Side-chain swaps in an antibody Fv against a gastrotropin-like protein

The starting design is an antibody Fv modelled against a gastrotropin-like protein from Osmerus, possibly a single domain of it. All structures and binding outcomes here come from prediction rather than experiment.

Target: MSFTGKYQMVRKENFDEYMQLHGLNNDLVKKGIDDMWVTEINQNDDFTLTKQFKNRSWTNTFTVGEHCELTSVNGVKFMTTPTIEEGKLKIQYPLYLYTAEVNGDELIETNTIFTKKGSSICYYYSKRI

Starting design: VH: QVQLVQSGAEVKKPGASVKVSCKASGYTGRRRSPHWVRQAPGQGLEYMGWISRKKGKPNYAQKFQGRVTMTRDTSISTVYMEVRRLRSDDTAVYYCATSSVTDSVWGQGTLVTVSS VL: DIVMTQSPSSLSASVGDRVTITCRASQNIYGSKHWYQHEPGKAPKLLIYAMFFLAGGVTSRFSGSGSGTDFTLTISTLQPEDFATYYCLQDFSTPKTFGGGTKVDIK

Binder residues carry the prefix H: (heavy) or L: (light), and target residues have none. Numbering runs sequentially along each chain, without an antibody numbering scheme.

The heavy chain makes mostly polar contacts. H:R32 and H:K55 form salt bridges with E85 and D46, while H:S52 and H:S100 hydrogen-bond to E66 and E85. H:W50, H:H35 and L:K96 surround H67. The light chain supplies aromatic contacts: L:Y30 with V76, P94 and L95, L:F92 with V76 and F78, and L:F52 and L:F53 with F114. Backbone hydrogen bonds join H:S33 to G65, L:G31 to P94 and L:F92 to M79.

Each mutant is compared with the baseline, the best design so far.

1. H:V101T, in CDR-H3, is predicted to be neutral. Valine rests against K90 and L97, whereas threonine only grazes these and neighbouring residues. Their similar size may explain the tolerance. The baseline stands.

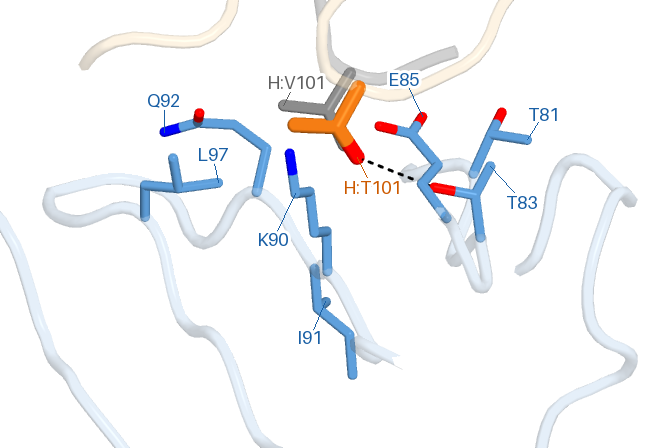
H:V101T near T83, K90 and L97, with the old side chain gray, the new one orange and target residues blue. Dashes in these pictures mark polar contacts in a single prediction; the text counts only contacts that most of the models share.

2. H:H35R/L:F92Y comes out far behind in the prediction and is dropped. In the baseline, the CDR-H1 histidine meets H67 and the CDR-L3 phenylalanine covers V76 and F78. The mutant cannot be placed reliably, so its contacts are unknown. Either a long cation beside H67 or a hydroxyl on the nonpolar patch could be responsible.

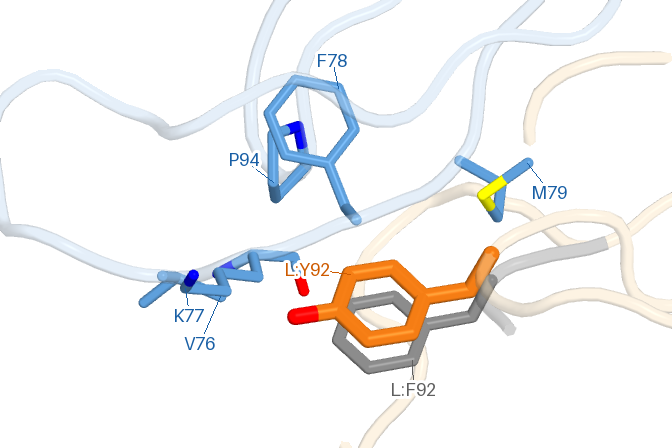
L:F92Y near V76, F78 and M79, with the mutant laid onto the earlier design's pose.

3. H:R31S, in CDR-H1, is predicted to be beneficial. Both residues only brush V64 and G65, and H:K54 loses its contacts with D45, so the contacts do not explain the gain. The mutant becomes the baseline.

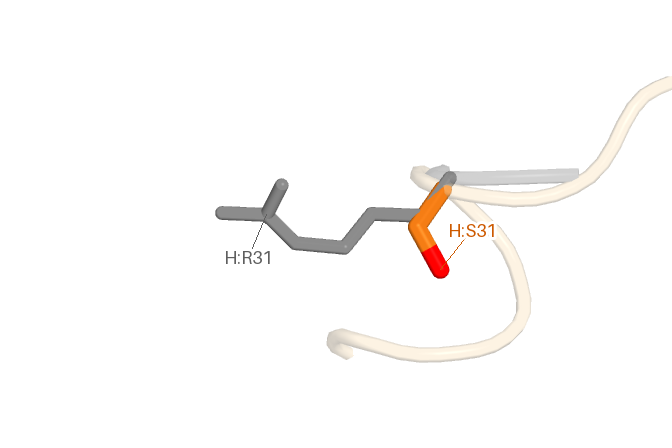
H:R31S, with no target residue close enough to be drawn.

4. With H:S31Q/H:R53E, the modelled interaction gets much weaker. Both positions remain marginal, H:Q31 near G65 and H:E53, in CDR-H2, near E66. H:K54 gains a backbone hydrogen bond to E66, but the H:R32 salt bridge to E85 and the H:W50 contact with E66 disappear. Repulsion between the new glutamate and E66 is plausible, though not isolated. Neither swap is kept.

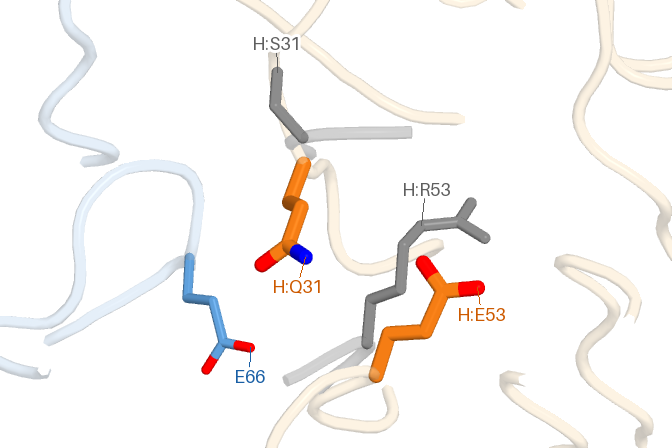
H:S31Q and H:R53E, shown with E66.

5. H:K55Y/L:A50P is predicted to be deleterious. In CDR-H2, lysine's salt bridge to D46 and hydrogen bond to T63 give way to a tyrosine hydrogen bond to D46. In CDR-L2, proline meets Q92 as alanine did. H:R53 and H:K54 gain hydrogen bonds, while H:W50 loses E66. Removing a cation beside an acid may be the cost, but proline could also strain its loop. The pair is discarded.

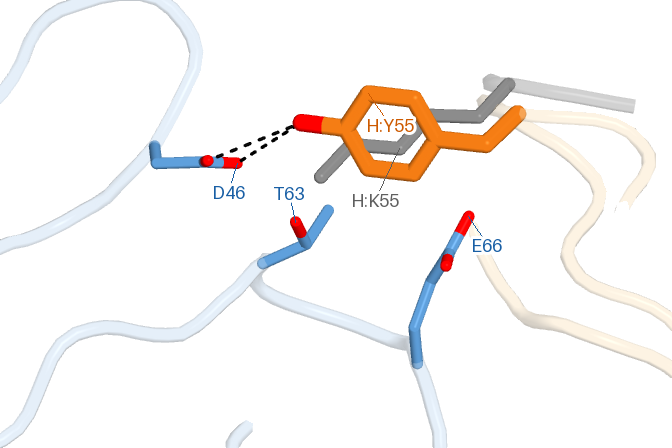
H:K55Y beside D46, T63 and E66.

6. L:A50L/L:F92V falls far behind in the prediction, leaving the baseline unchanged. Alanine lay against Q92 and phenylalanine against V76 and F78, but the mutant has no dependable placement. Valine may be too short to cover the patch, or leucine may fit poorly beside Q92.

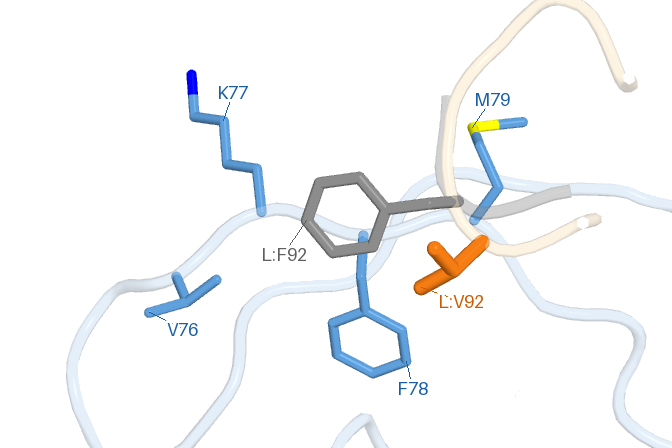
L:F92V with V76, K77, F78 and M79.

7. With L:S32M/L:T94F, the modelled interaction gets stronger. The CDR-L1 serine had no persistent contact, whereas methionine reaches Q92 and P94. In CDR-L3, threonine skimmed M79, and phenylalanine lightly touches both M79 and H67. Added nonpolar contact probably helps, although neither swap is tested alone. Both enter the baseline.

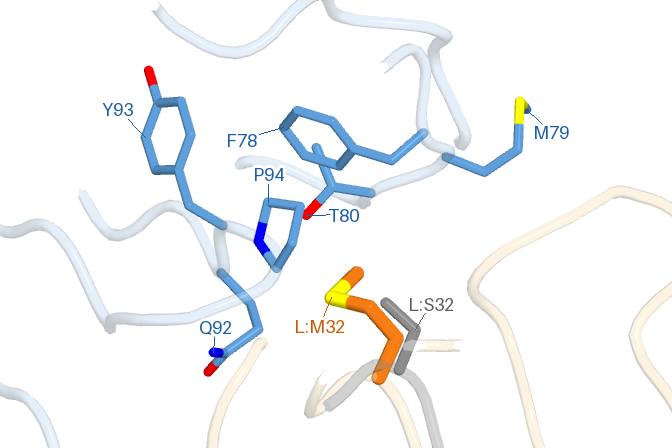
L:S32M among F78, Q92, Y93 and P94.

8. H:S31R/L:Y30H comes out behind in the prediction and is set aside. The restored arginine, like serine, hardly reaches V64 and G65. In CDR-L1, histidine keeps tyrosine's contact with P94 but loses V76 and L95. A smaller, more polar ring probably suits this patch less well, but undoing the swap from mutant 3 could itself account for the decline.

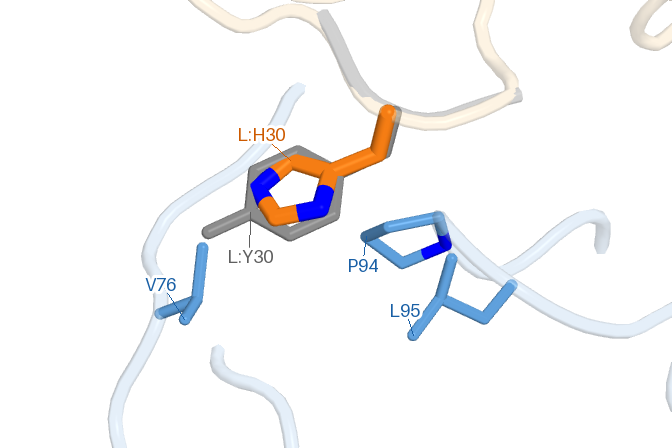
L:Y30H facing V76, P94 and L95.

9. H:K55L is predicted to be strongly deleterious and is not kept. Lysine hydrogen-bonds to T63 in this baseline, whereas leucine makes no lasting contact. H:K54 picks up a salt bridge to D46 and a backbone hydrogen bond to E66, without rescuing the mutant. Together with mutant 5, this suggests that the acidic surroundings favor a long, charged hydrogen-bond donor at H:55.

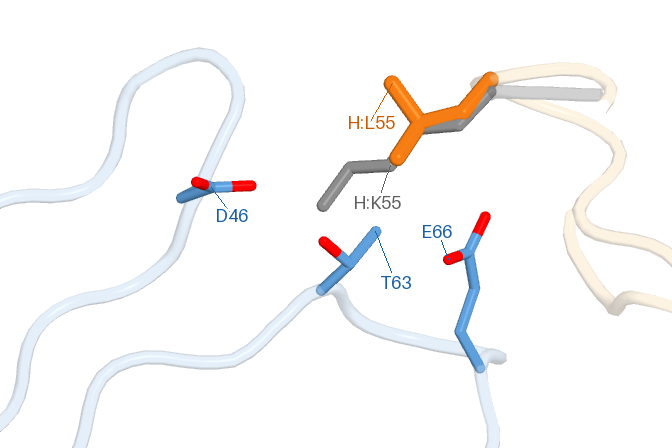
H:K55L near D46, T63 and E66.

10. L:F52A/L:F92L weakens the modelled interaction. The CDR-L2 alanine still touches F114, though with less surface to offer than a ring. Leucine retains F78 and the backbone bond to M79 but loses V76. Reduced nonpolar coverage at either site could explain the result. The baseline keeps both phenylalanines.

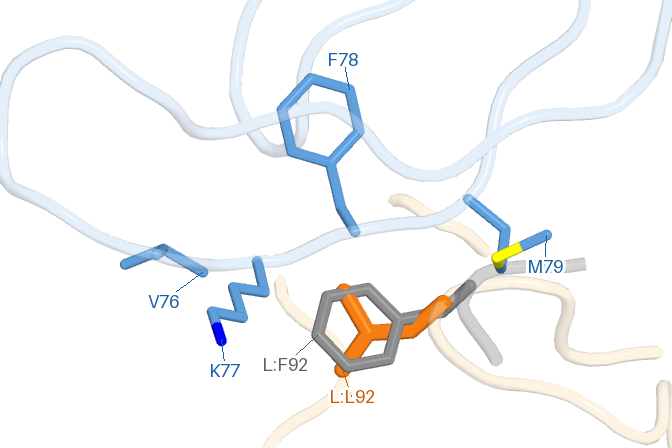
L:F92L against V76, K77, F78 and M79.

11. H:K54R/L:F92D is predicted to be strongly deleterious and is discarded. The CDR-H2 lysine had hydrogen-bonded to the D45 backbone, and phenylalanine had covered V76 and F78. The mutant's position on the target is uncertain. Placing a carboxylate on a nonpolar patch is the more drastic change, but the arginine cannot be excluded as a cause.

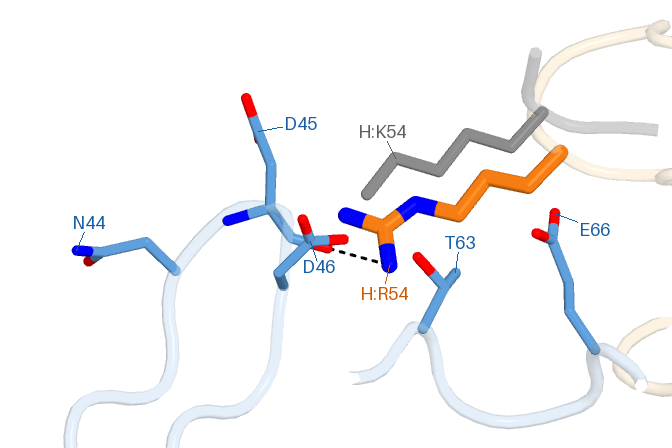
H:K54R near D45, D46, T63 and E66.

12. H:T102G/L:F53R comes out ahead in the prediction. The CDR-H3 glycine gives up threonine's faint contacts with E85 and K90. The CDR-L2 arginine keeps phenylalanine's contact with F114 but not T112. Elsewhere, L:F52 gains K116, H:V101 loses K90 and I91, and H:D103 no longer sits close to E85. Relief of that like-charge pairing may contribute, although the credit cannot be divided between the swaps. Both are carried forward.

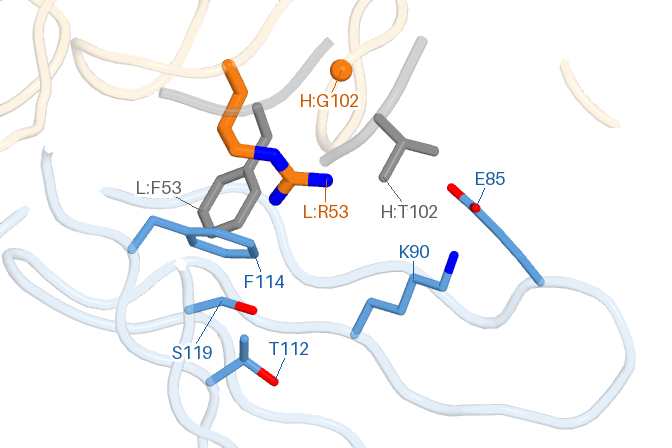
L:F53R and H:T102G with E85, K90, T112 and F114.

13. L:A50Q is predicted to be neutral. Glutamine sits firmly against Q92, which alanine now only grazes, while H:S100 loses contact with T83. These changes may offset each other. Alanine stays.

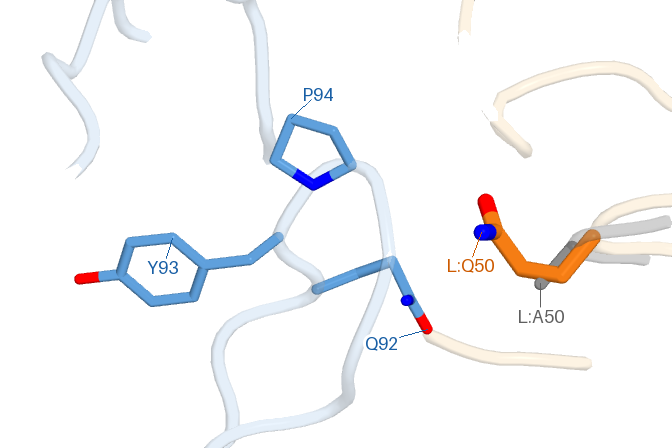
L:A50Q beside Q92, Y93 and P94.

14. H:R32Q, in CDR-H1, leaves the modelled interaction about the same. The salt bridge to E85 gives way to light contacts with G65 and T83, and H:V101 regains K90. The bridge thus appears dispensable in this baseline, which retains arginine.

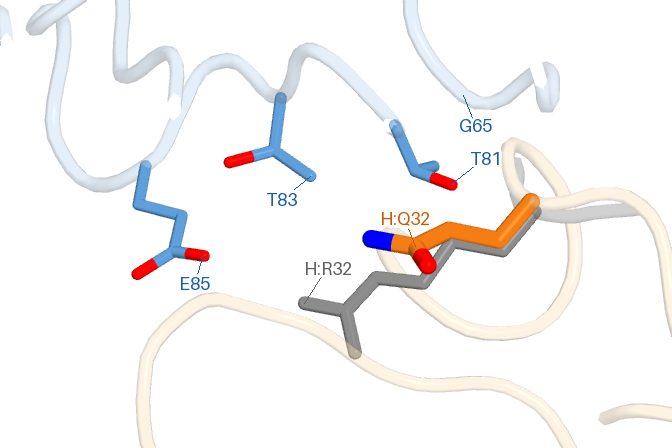
H:R32Q near G65, T81, T83 and E85.

15. H:V101N comes out level in the prediction. Asparagine trades valine's contacts with Q92 and L97 for a hydrogen bond to T83. H:S100 shifts from T83 and E85 to T81, hydrogen-bonding to its backbone. As in mutant 1, this mixed surface seems to accept a small polar residue. Valine is retained.

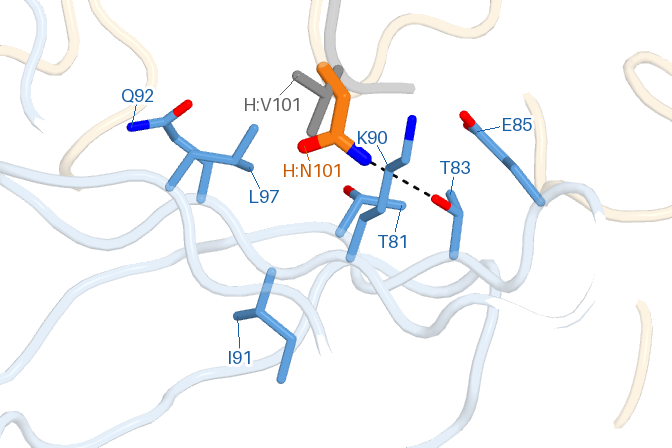
H:V101N among T81, T83, Q92 and L97.

The best design is mutant 12, which carries H:R31S/H:T102G/L:S32M/L:T94F/L:F53R. It comes out far ahead of the start in the prediction, with a confidently modelled interface.

Final design: VH: QVQLVQSGAEVKKPGASVKVSCKASGYTGRSRSPHWVRQAPGQGLEYMGWISRKKGKPNYAQKFQGRVTMTRDTSISTVYMEVRRLRSDDTAVYYCATSSVGDSVWGQGTLVTVSS VL: DIVMTQSPSSLSASVGDRVTITCRASQNIYGMKHWYQHEPGKAPKLLIYAMFRLAGGVTSRFSGSGSGTDFTLTISTLQPEDFATYYCLQDFSFPKTFGGGTKVDIK

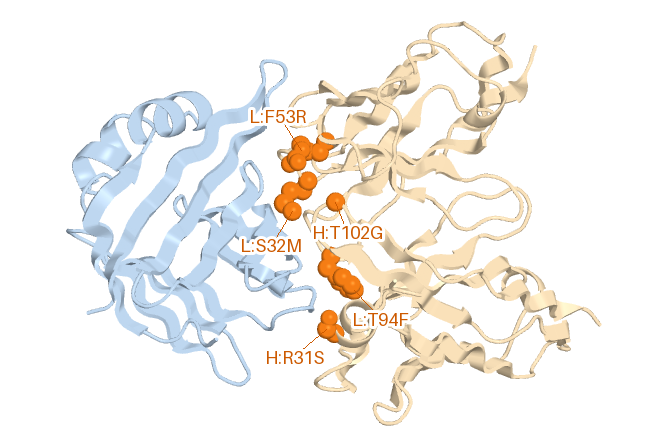
The final complex, with the target pale blue, the binder pale orange and side chains that differ from the start as orange spheres.

The predictions favor a binder that meets the target's acidic loops with cations and hydrogen-bond donors. The clearest case is H:K55 beside D46 and T63, where leucine alone is strongly deleterious in the prediction. H:S52 and H:W50 at E66, and H:H35 and L:K96 at H67, complete this region, though none is tested alone. Serine is favored over arginine at the peripheral H:31.

On the nonpolar surface, the predictions favor broad coverage: L:F92 over V76 and F78, L:Y30 over V76, P94 and L95, L:M32 against Q92 and P94, L:F94 against M79, and L:F52 against F114 through K116. Every mutant replacing L:F92 falls behind, although each also carries a second swap. H:G102 and L:R53 are favored as a pair, while H:32, H:101 and L:50 tolerate the polar swaps tried singly.

The changes to avoid, on these predictions, are removing the charge at H:55 and, more tentatively, shrinking or adding polarity to the rings at L:30, L:52 and L:92, or placing an acid near E66 or E85.